# Fitting a helical minibinder to a phage protein

The site on this phage protein poses a problem of mixed chemistry. Its β-strands expose greasy side chains among polar ones, and the adjoining loops carry several acids. A binder must cover the hydrocarbon while finding partners for the polar groups it takes out of water.

Target sequence: MPVTFEQLRIMMKESGMPVYRDDAPTTAEYPYIVYEFVNEQYKRSSNKVILDLPLYQIAVITDGTELDYKPLKEVFNQYGVEYSQFDGIPYDENDATITQFITMVRCVNE

Starting binder: DAREAVEELFAELRRELVDVLRNSGDEDALEDVKREFRDRLFELRRRNGDDDDFWSDVIDEILALVIVFRRMFRIRQRRR

Computed backbone of the complex, before any changes:
Amino acid sequence: MPVTFEQLRIMMKESGMPVYRDDAPTTAEYPYIVYEFVNEQYKRSSNKVILDLPLYQIAVITDGTELDYKPLKEVFNQYGVEYSQFDGIPYDENDATITQFITMVRCVNE
Amino acid sequence: DAREAVEELFAELRRELVDVLRNSGDEDALEDVKREFRDRLFELRRRNGDDDDFWSDVIDEILALVIVFRRMFRIRQRRR
């Protein structure tokens, strides 16, 4: 199901975690969500741009386990959002207490 | 083929991003890596054709990976 960015913002908040754009304050409590604009693709017809397709990366930042991203995944499943596989990023951490769980969502610009 | 060349490019990109984190690089070093690999990707695109959708997806993946590493860098800096 295609989603607008505004719908995506609302869904992230429905997960129950605090949501920040680009960077979180130093006072943020785990787990929290950080999202960032990655890039925008276009759909064209007859040399005109007819649709904007921005891509957002969404990270659940946690000092816990993979269970911490599940509320976000459940919200996405409830609304039929197309999201990429969640990947955990701790492979090269010398400090393995903090993990990012990453997914990507392509939106349709309103 | 183009797919194999892209896979090699990403393997190199990941190694360089890991090196920046391990060798006490900064965010400027991450931006330098991003710029280098975007340039290499554009050269690869030039050699291998005009499938704009494929190359747009590859660009998106490079940018997304750099963002992951920048966030790792910021998290580590908070804990120092």
């Amino acid at each position: 199901m295609p989603v607008t960015f505004e719908q995506l913002r609302i869904m992230m908040k429905e997960s129950g975690m605090p949501v920040y754009r680009d960077d979180a304050p130093t006072t943020a409590e785990y787990p929290y969500i950080v999202y960032e604009f990655v890039n925008e693709q276009y759909k064209r017809s007859s040399n005109k741009v007819i649709l904007d397709l921005p891509l957002y990366q969404i990270a659940v930042i946690t000092d816990g386990t993979e269970l911490d991203y599940k509320p976000l995944k459940e919200v996405f499943n409830q609304y039929g959002v197309e999201y990429s596989q969640f990947d955990g990023i701790p492979y090269d951490e010398n400090d393995a207490t903090i993990t990012q769980f990453i997914t990507m969502v392509r939106c349709v610009n309103e | 083929d183009a797919r194999e060349a892209v896979e090699e490019l990403f393997a190199e990109l990941r190694r360089e991003l890991v090196d920046v984190l391990r060798n006490s690089g900064d965010e400027d070093a991450l931006e330098d890596v991003k710029r280098e690999f975007r340039d290499r990707l554009f050269e690869l695109r030039r050699r291998n054709g005009d499938d704009d959708d494929f190359w747009s997806d590859v660009i998106d993946e490079i940018l997304a990976l750099v963002i992951v590493f920048r966030r790792m860098f910021r998290i580590r800096q908070r804990r120092r």

The 80-residue binder lays its third helix across these strands. Every structure and outcome here is predicted by a model, and no binding has been measured. Each step changes the binder and is compared with the parent sequence, the best design up to that point.

## Step 1: D60N

Binder Asp60, in helix 3, hydrogen-bonds to target Asn39 and Gln41, rests against Leu55 and forms a salt bridge with Arg106. With asparagine, the modelled interface deteriorates. The amide keeps the Asn39 and Leu55 contacts but loses the others, and binder Ser56 and Asp57 also release target Gln41. The negative charge probably anchors this polar cluster.

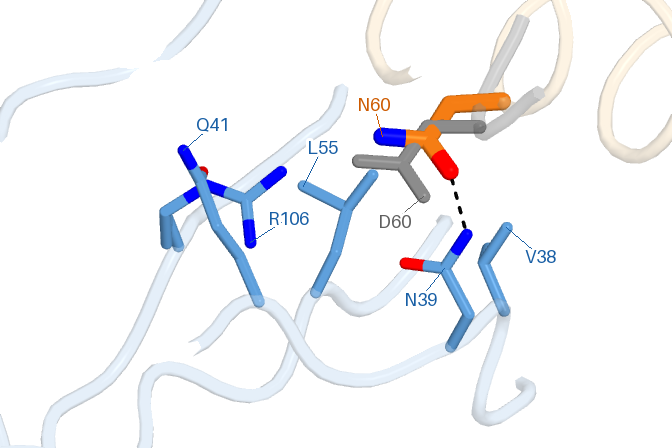
D60N near target Asn39, Gln41, Leu55 and Arg106, with the old side chain gray, the new one orange and target residues blue. Only one of the repeated predictions is pictured each time, with dashes for its possible hydrogen bonds; the discussion ignores those that don't recur across predictions.

## Step 2: F37Y

Binder Phe37, in helix 2, has no lasting contact with the target. The modelled interface is essentially unchanged, and the parent stays. Tyrosine likewise finds no target partner, so its added hydroxyl probably has little to offer.

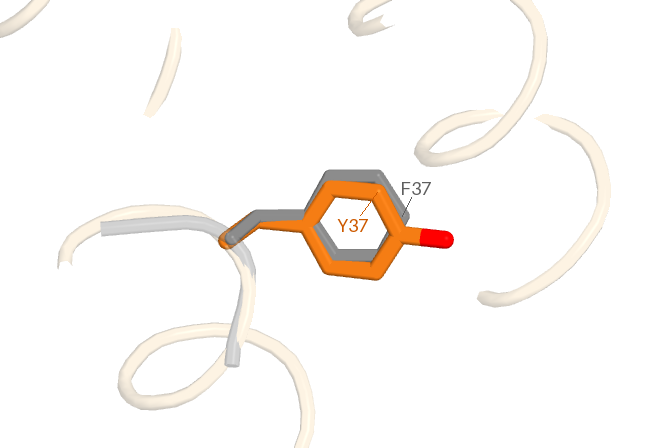
F37Y, with no target residue near enough to draw.

## Step 3: R22K

In helix 1, binder Arg22 only grazes target Asp92. Lysine leaves the modelled interface about level and is not adopted. It makes no persistent contact, and although binder Ile75 and Arg76 now meet target Tyr91, no net benefit follows.

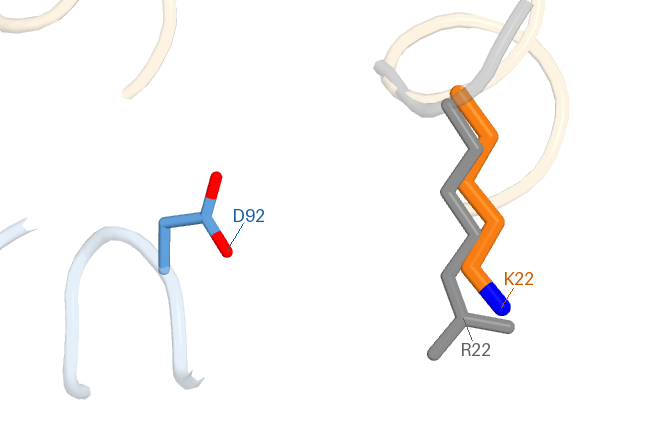
R22K beside target Asp92.

## Step 4: R22Q+R74Y

Binder Arg22 skims target Asp92, while binder Arg74, in helix 3, brushes target Asp22 and Asp23. The pair makes the modelled interface deteriorate. Gln22 has no stable partner, Tyr74 leans on target Asp23, and binder Arg79 loses its hydrogen bond to target Thr97. Removing positive charge near acidic loops may be costly, but neither change is tested alone.

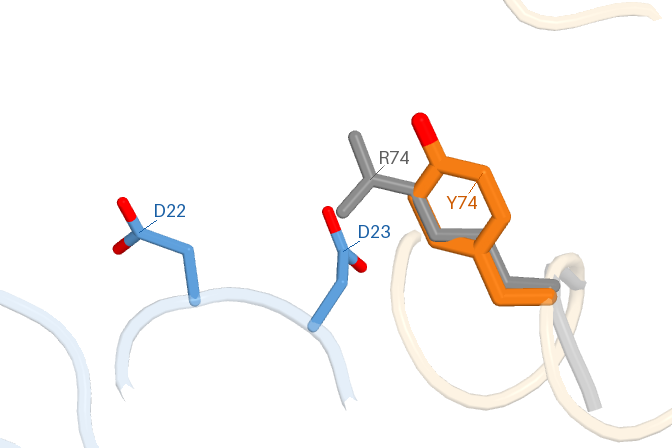
R74Y beside target Asp22 and Asp23.

## Step 5: R71L

From the middle of helix 3, binder Arg71 hydrogen-bonds to target Gln57 and Gln100 and lies against Ala59 and Ile61. The modelled interface deteriorates with leucine. It touches target Val34 and Gln100 but cannot make side-chain hydrogen bonds, and the backbone of binder Ala64 also loses target Gln57. This spot seems to need a long side chain with a polar tip.

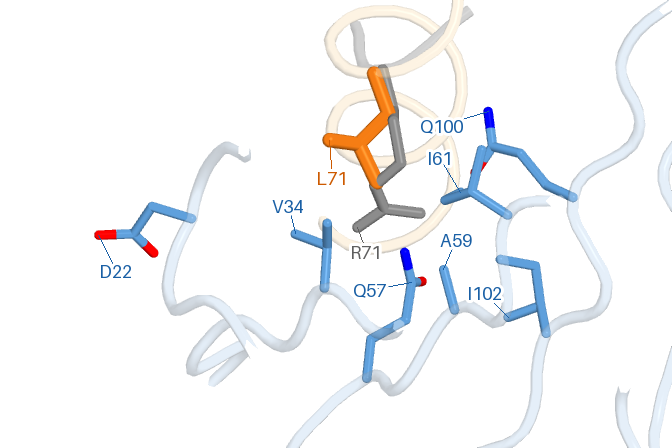
R71L among target Val34, Gln57, Ala59, Ile61 and Gln100.

## Step 6: D57E+R74K

Binder Asp57, early in helix 3, hydrogen-bonds to target Gln41; binder Arg74 sits at the edge of target Asp22 and Asp23. Here the modelled interface deteriorates. Lys74 gains a salt bridge to target Asp23, but Glu57 scarcely reaches target Gln41, and binder Arg71 and Ile75 leave target Ala59 and Ile61, respectively. These losses may outweigh the new ion pair, though the two changes cannot be separated.

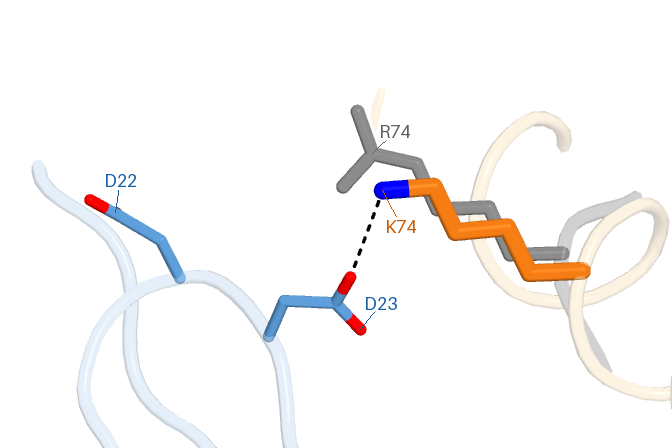
R74K near target Asp22 and Asp23.

## Step 7: A64K

Binder Ala64, in helix 3, touches target Met104 and hydrogen-bonds through its backbone to Gln57. Deterioration of the modelled interface follows. Lysine keeps those contacts and adds target Ile102 and a salt bridge to Asp87, yet binder Asp57 and Asp60 lose their hydrogen bonds to target Gln41. Its bulk may nudge the helix out of its seat.

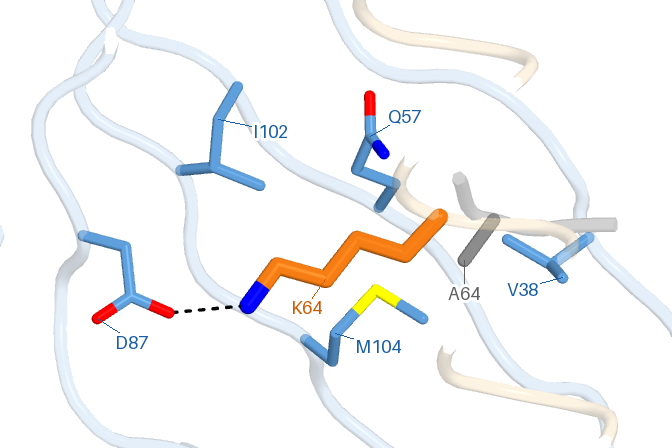
A64K among target Gln57, Asp87, Ile102 and Met104.

## Step 8: V68T

One helical turn further on, binder Val68 lies against target Ile89 and Ile102, its backbone hydrogen-bonded to Gln100. The modelled interface improves, and V68T enters the parent sequence. Threonine gives up Ile89, keeps the other contacts and adds a hydrogen bond to target Gln57. Being close to valine in shape, it probably satisfies that amide without crowding the helix.

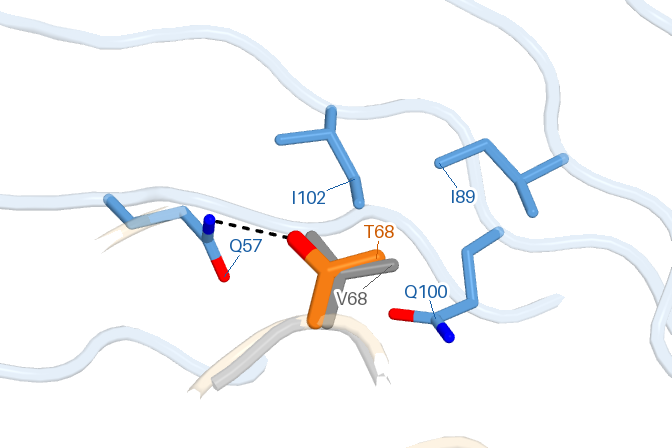
V68T among target Gln57, Ile89, Gln100 and Ile102.

## Step 9: L21K

Binder Leu21, in helix 1, makes marginal contact with target Tyr91. With lysine in its place, the modelled interface deteriorates. A salt bridge to target Glu93 appears, but binder Thr68 loses its backbone bond to target Gln100, Arg71 its packing against that glutamine, and Met72 its contact with target Ile89. The peripheral gain seems to come at the expense of the central fit.

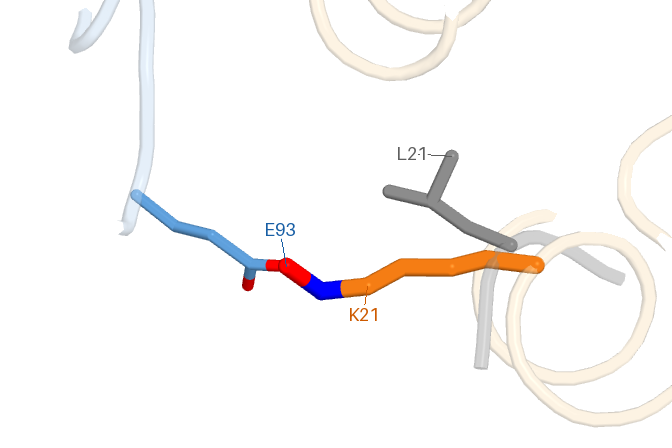
L21K near target Glu93, with the old binder superimposed on the new pose.

## Step 10: D60L

Binder Asp60 links target Asn39, Gln41 and Arg106 while touching Leu55. The modelled interface deteriorates sharply. Leucine nestles against target Val38, Leu55 and Met104, but the position's polar bonds vanish, and binder Ser56 and Asp57 again leave target Gln41. As with asparagine, lost charge is a likely cause, now compounded by the loss of all side-chain hydrogen bonding.

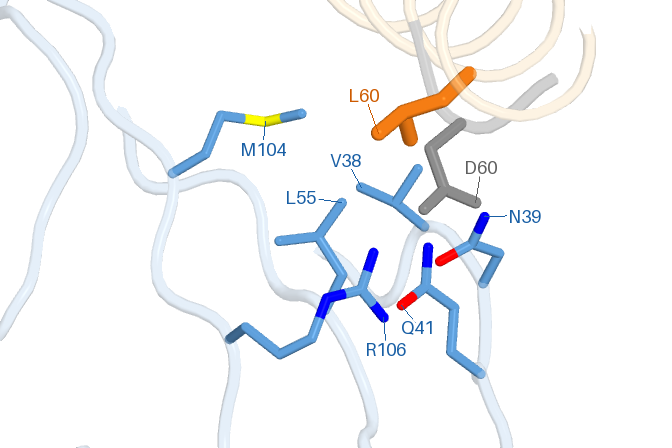
D60L among target Val38, Asn39, Gln41, Leu55, Met104 and Arg106.

## Step 11: R71S

In the current parent, binder Arg71 pairs with target Glu36, hydrogen-bonds to Gln57 and Gln100, and covers Ala59. Serine brings a large deterioration in the modelled interface. Only a hydrogen bond to target Gln100 remains, and binder Ala64 again loses target Gln57. Leucine offered bulk and serine offers polarity; arginine apparently suits the site by combining both with charge and reach.

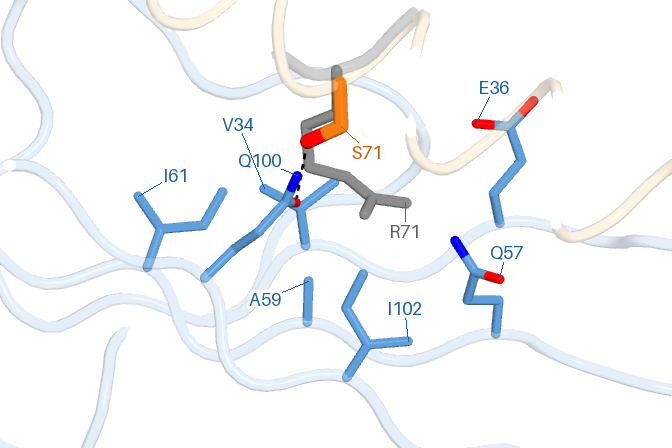
R71S among target Glu36, Gln57, Ala59 and Gln100.

## Step 12: R76L

Late in helix 3, binder Arg76 rests on target Tyr91. The modelled interface holds roughly steady, so the parent is retained. Leucine touches target Tyr91 and Glu93, while binder Ile75 slips off the tyrosine. Either side chain can apparently supply hydrocarbon to this ring.

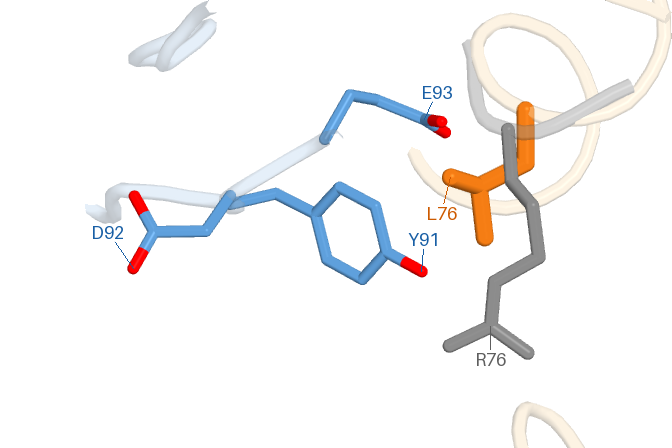
R76L beside target Tyr91, Asp92 and Glu93.

## Step 13: R78K

Near the binder's C-terminus, Arg78 forms a salt bridge with target Asp23 and a hydrogen bond to the backbone of Ala24. Lysine improves the modelled interface and is carried forward. It preserves both interactions and also contacts target Thr26. Its smaller charged tip may fit this loop more comfortably.

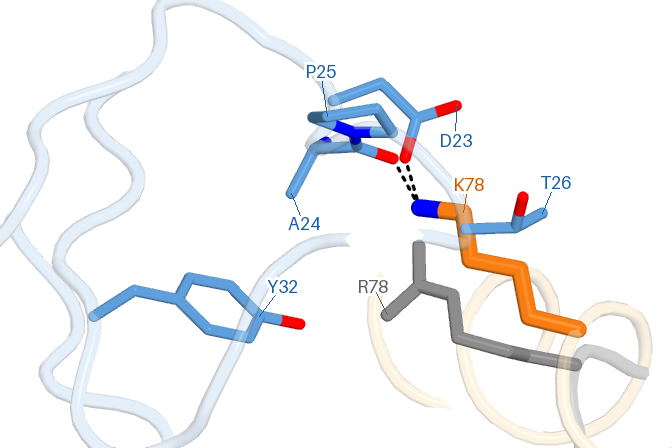
R78K beside target Asp23, Ala24 and Thr26.

## Step 14: R76F+K78N

In this parent, binder Arg76 pairs with target Asp92, lies on Tyr91 and bonds to it through the backbone. Binder Lys78 engages target Asp23, Ala24 and Thr26. Together the changes cause the modelled interface to deteriorate greatly. Phe76 keeps only packing with target Tyr91, and Asn78 only with Thr26; binder Arg79 also loses target Asp95 and Thr97. The lost salt bridges are a plausible cause. Leucine's tolerance at 76 hints that position 78 matters more, but neither change is isolated.

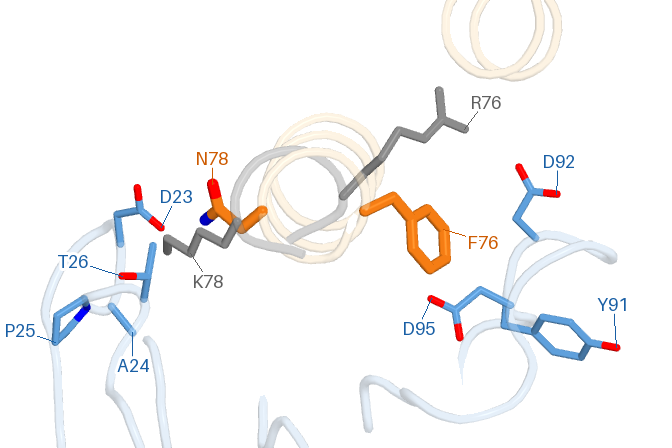
R76F+K78N near target Asp23, Ala24, Thr26, Tyr91 and Asp92.

## Step 15: D19H+S56N

Binder Asp19, in helix 1, has no sustained target contact, and binder Ser56, in helix 3, touches target Gln41. The modelled interface improves, and both changes join the parent sequence. His19 remains without a target partner, while Asn56 touches the same glutamine. The contacts do not explain the gain, and neither change can be credited alone.

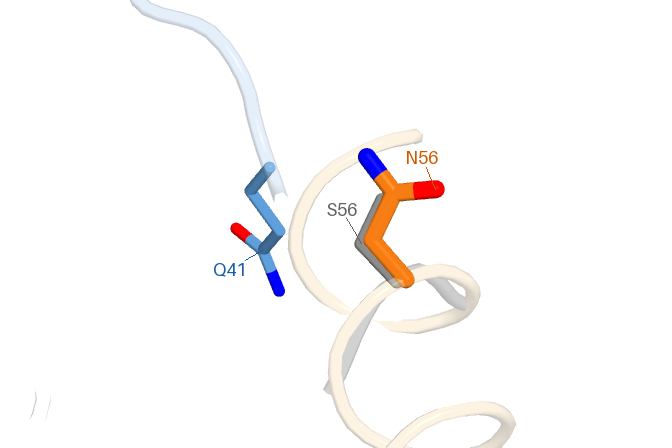
S56N beside target Gln41.

## Step 16: I75V

Binder Ile75, in helix 3, spans target Ile61 and Tyr91. On shortening it to valine, the modelled interface deteriorates. Valine touches target Tyr91 and Asp92 but misses Ile61. Binder Thr68 also loses its backbone bond to target Gln100, and binder Arg71 loses target Glu36 and Ala59. Isoleucine's extra carbon may help keep the helix seated.

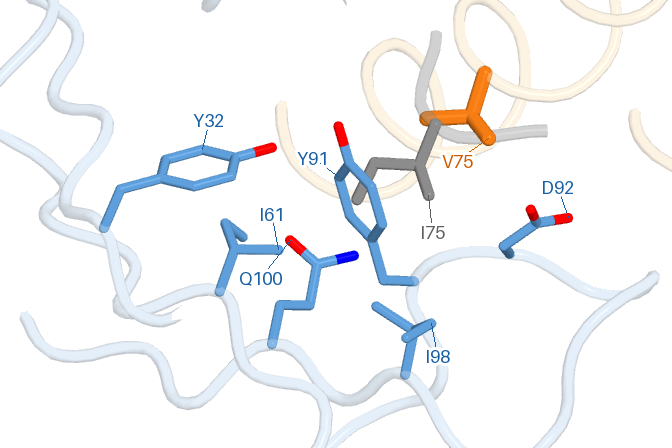
I75V among target Ile61, Tyr91 and Asp92.

## What this target wants from a binder

The best design comes from step 15 and carries D19H+S56N+V68T+R78K. Its modelled interface is confidently predicted and greatly improved over the start.

Final binder: DAREAVEELFAELRRELVHVLRNSGDEDALEDVKREFRDRLFELRRRNGDDDDFWNDVIDEILALVITFRRMFRIRQKRR

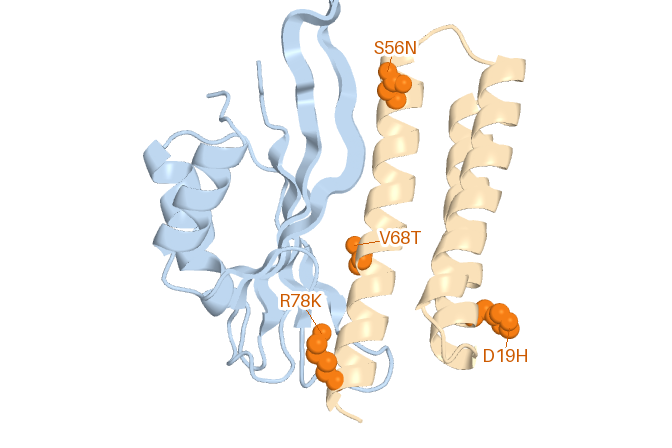
The final complex, with the target pale blue, the binder pale orange and side chains that differ from the start as orange spheres.

The predictions favor an interface carried by helix 3, with Asp60 facing target Asn39, Gln41 and Arg106, and Arg71 reaching target Glu36, Gln57 and Gln100. Between them, they favor small alanine at binder position 64 and threonine at 68, whose hydroxyl can meet target Gln57. Further along, isoleucine suits position 75, against target Ile61, and lysine suits 78, beside target Asp23. Binder positions 22, 37 and 76 tolerate lysine, tyrosine and leucine, respectively.

The predictions disfavor neutralizing binder Asp60, shortening Arg71 or Ile75, placing lysine at 64, or stripping positive charge from the end of helix 3. A new salt bridge or greasy contact appears to be a poor trade whenever it disturbs the central hydrogen bonds.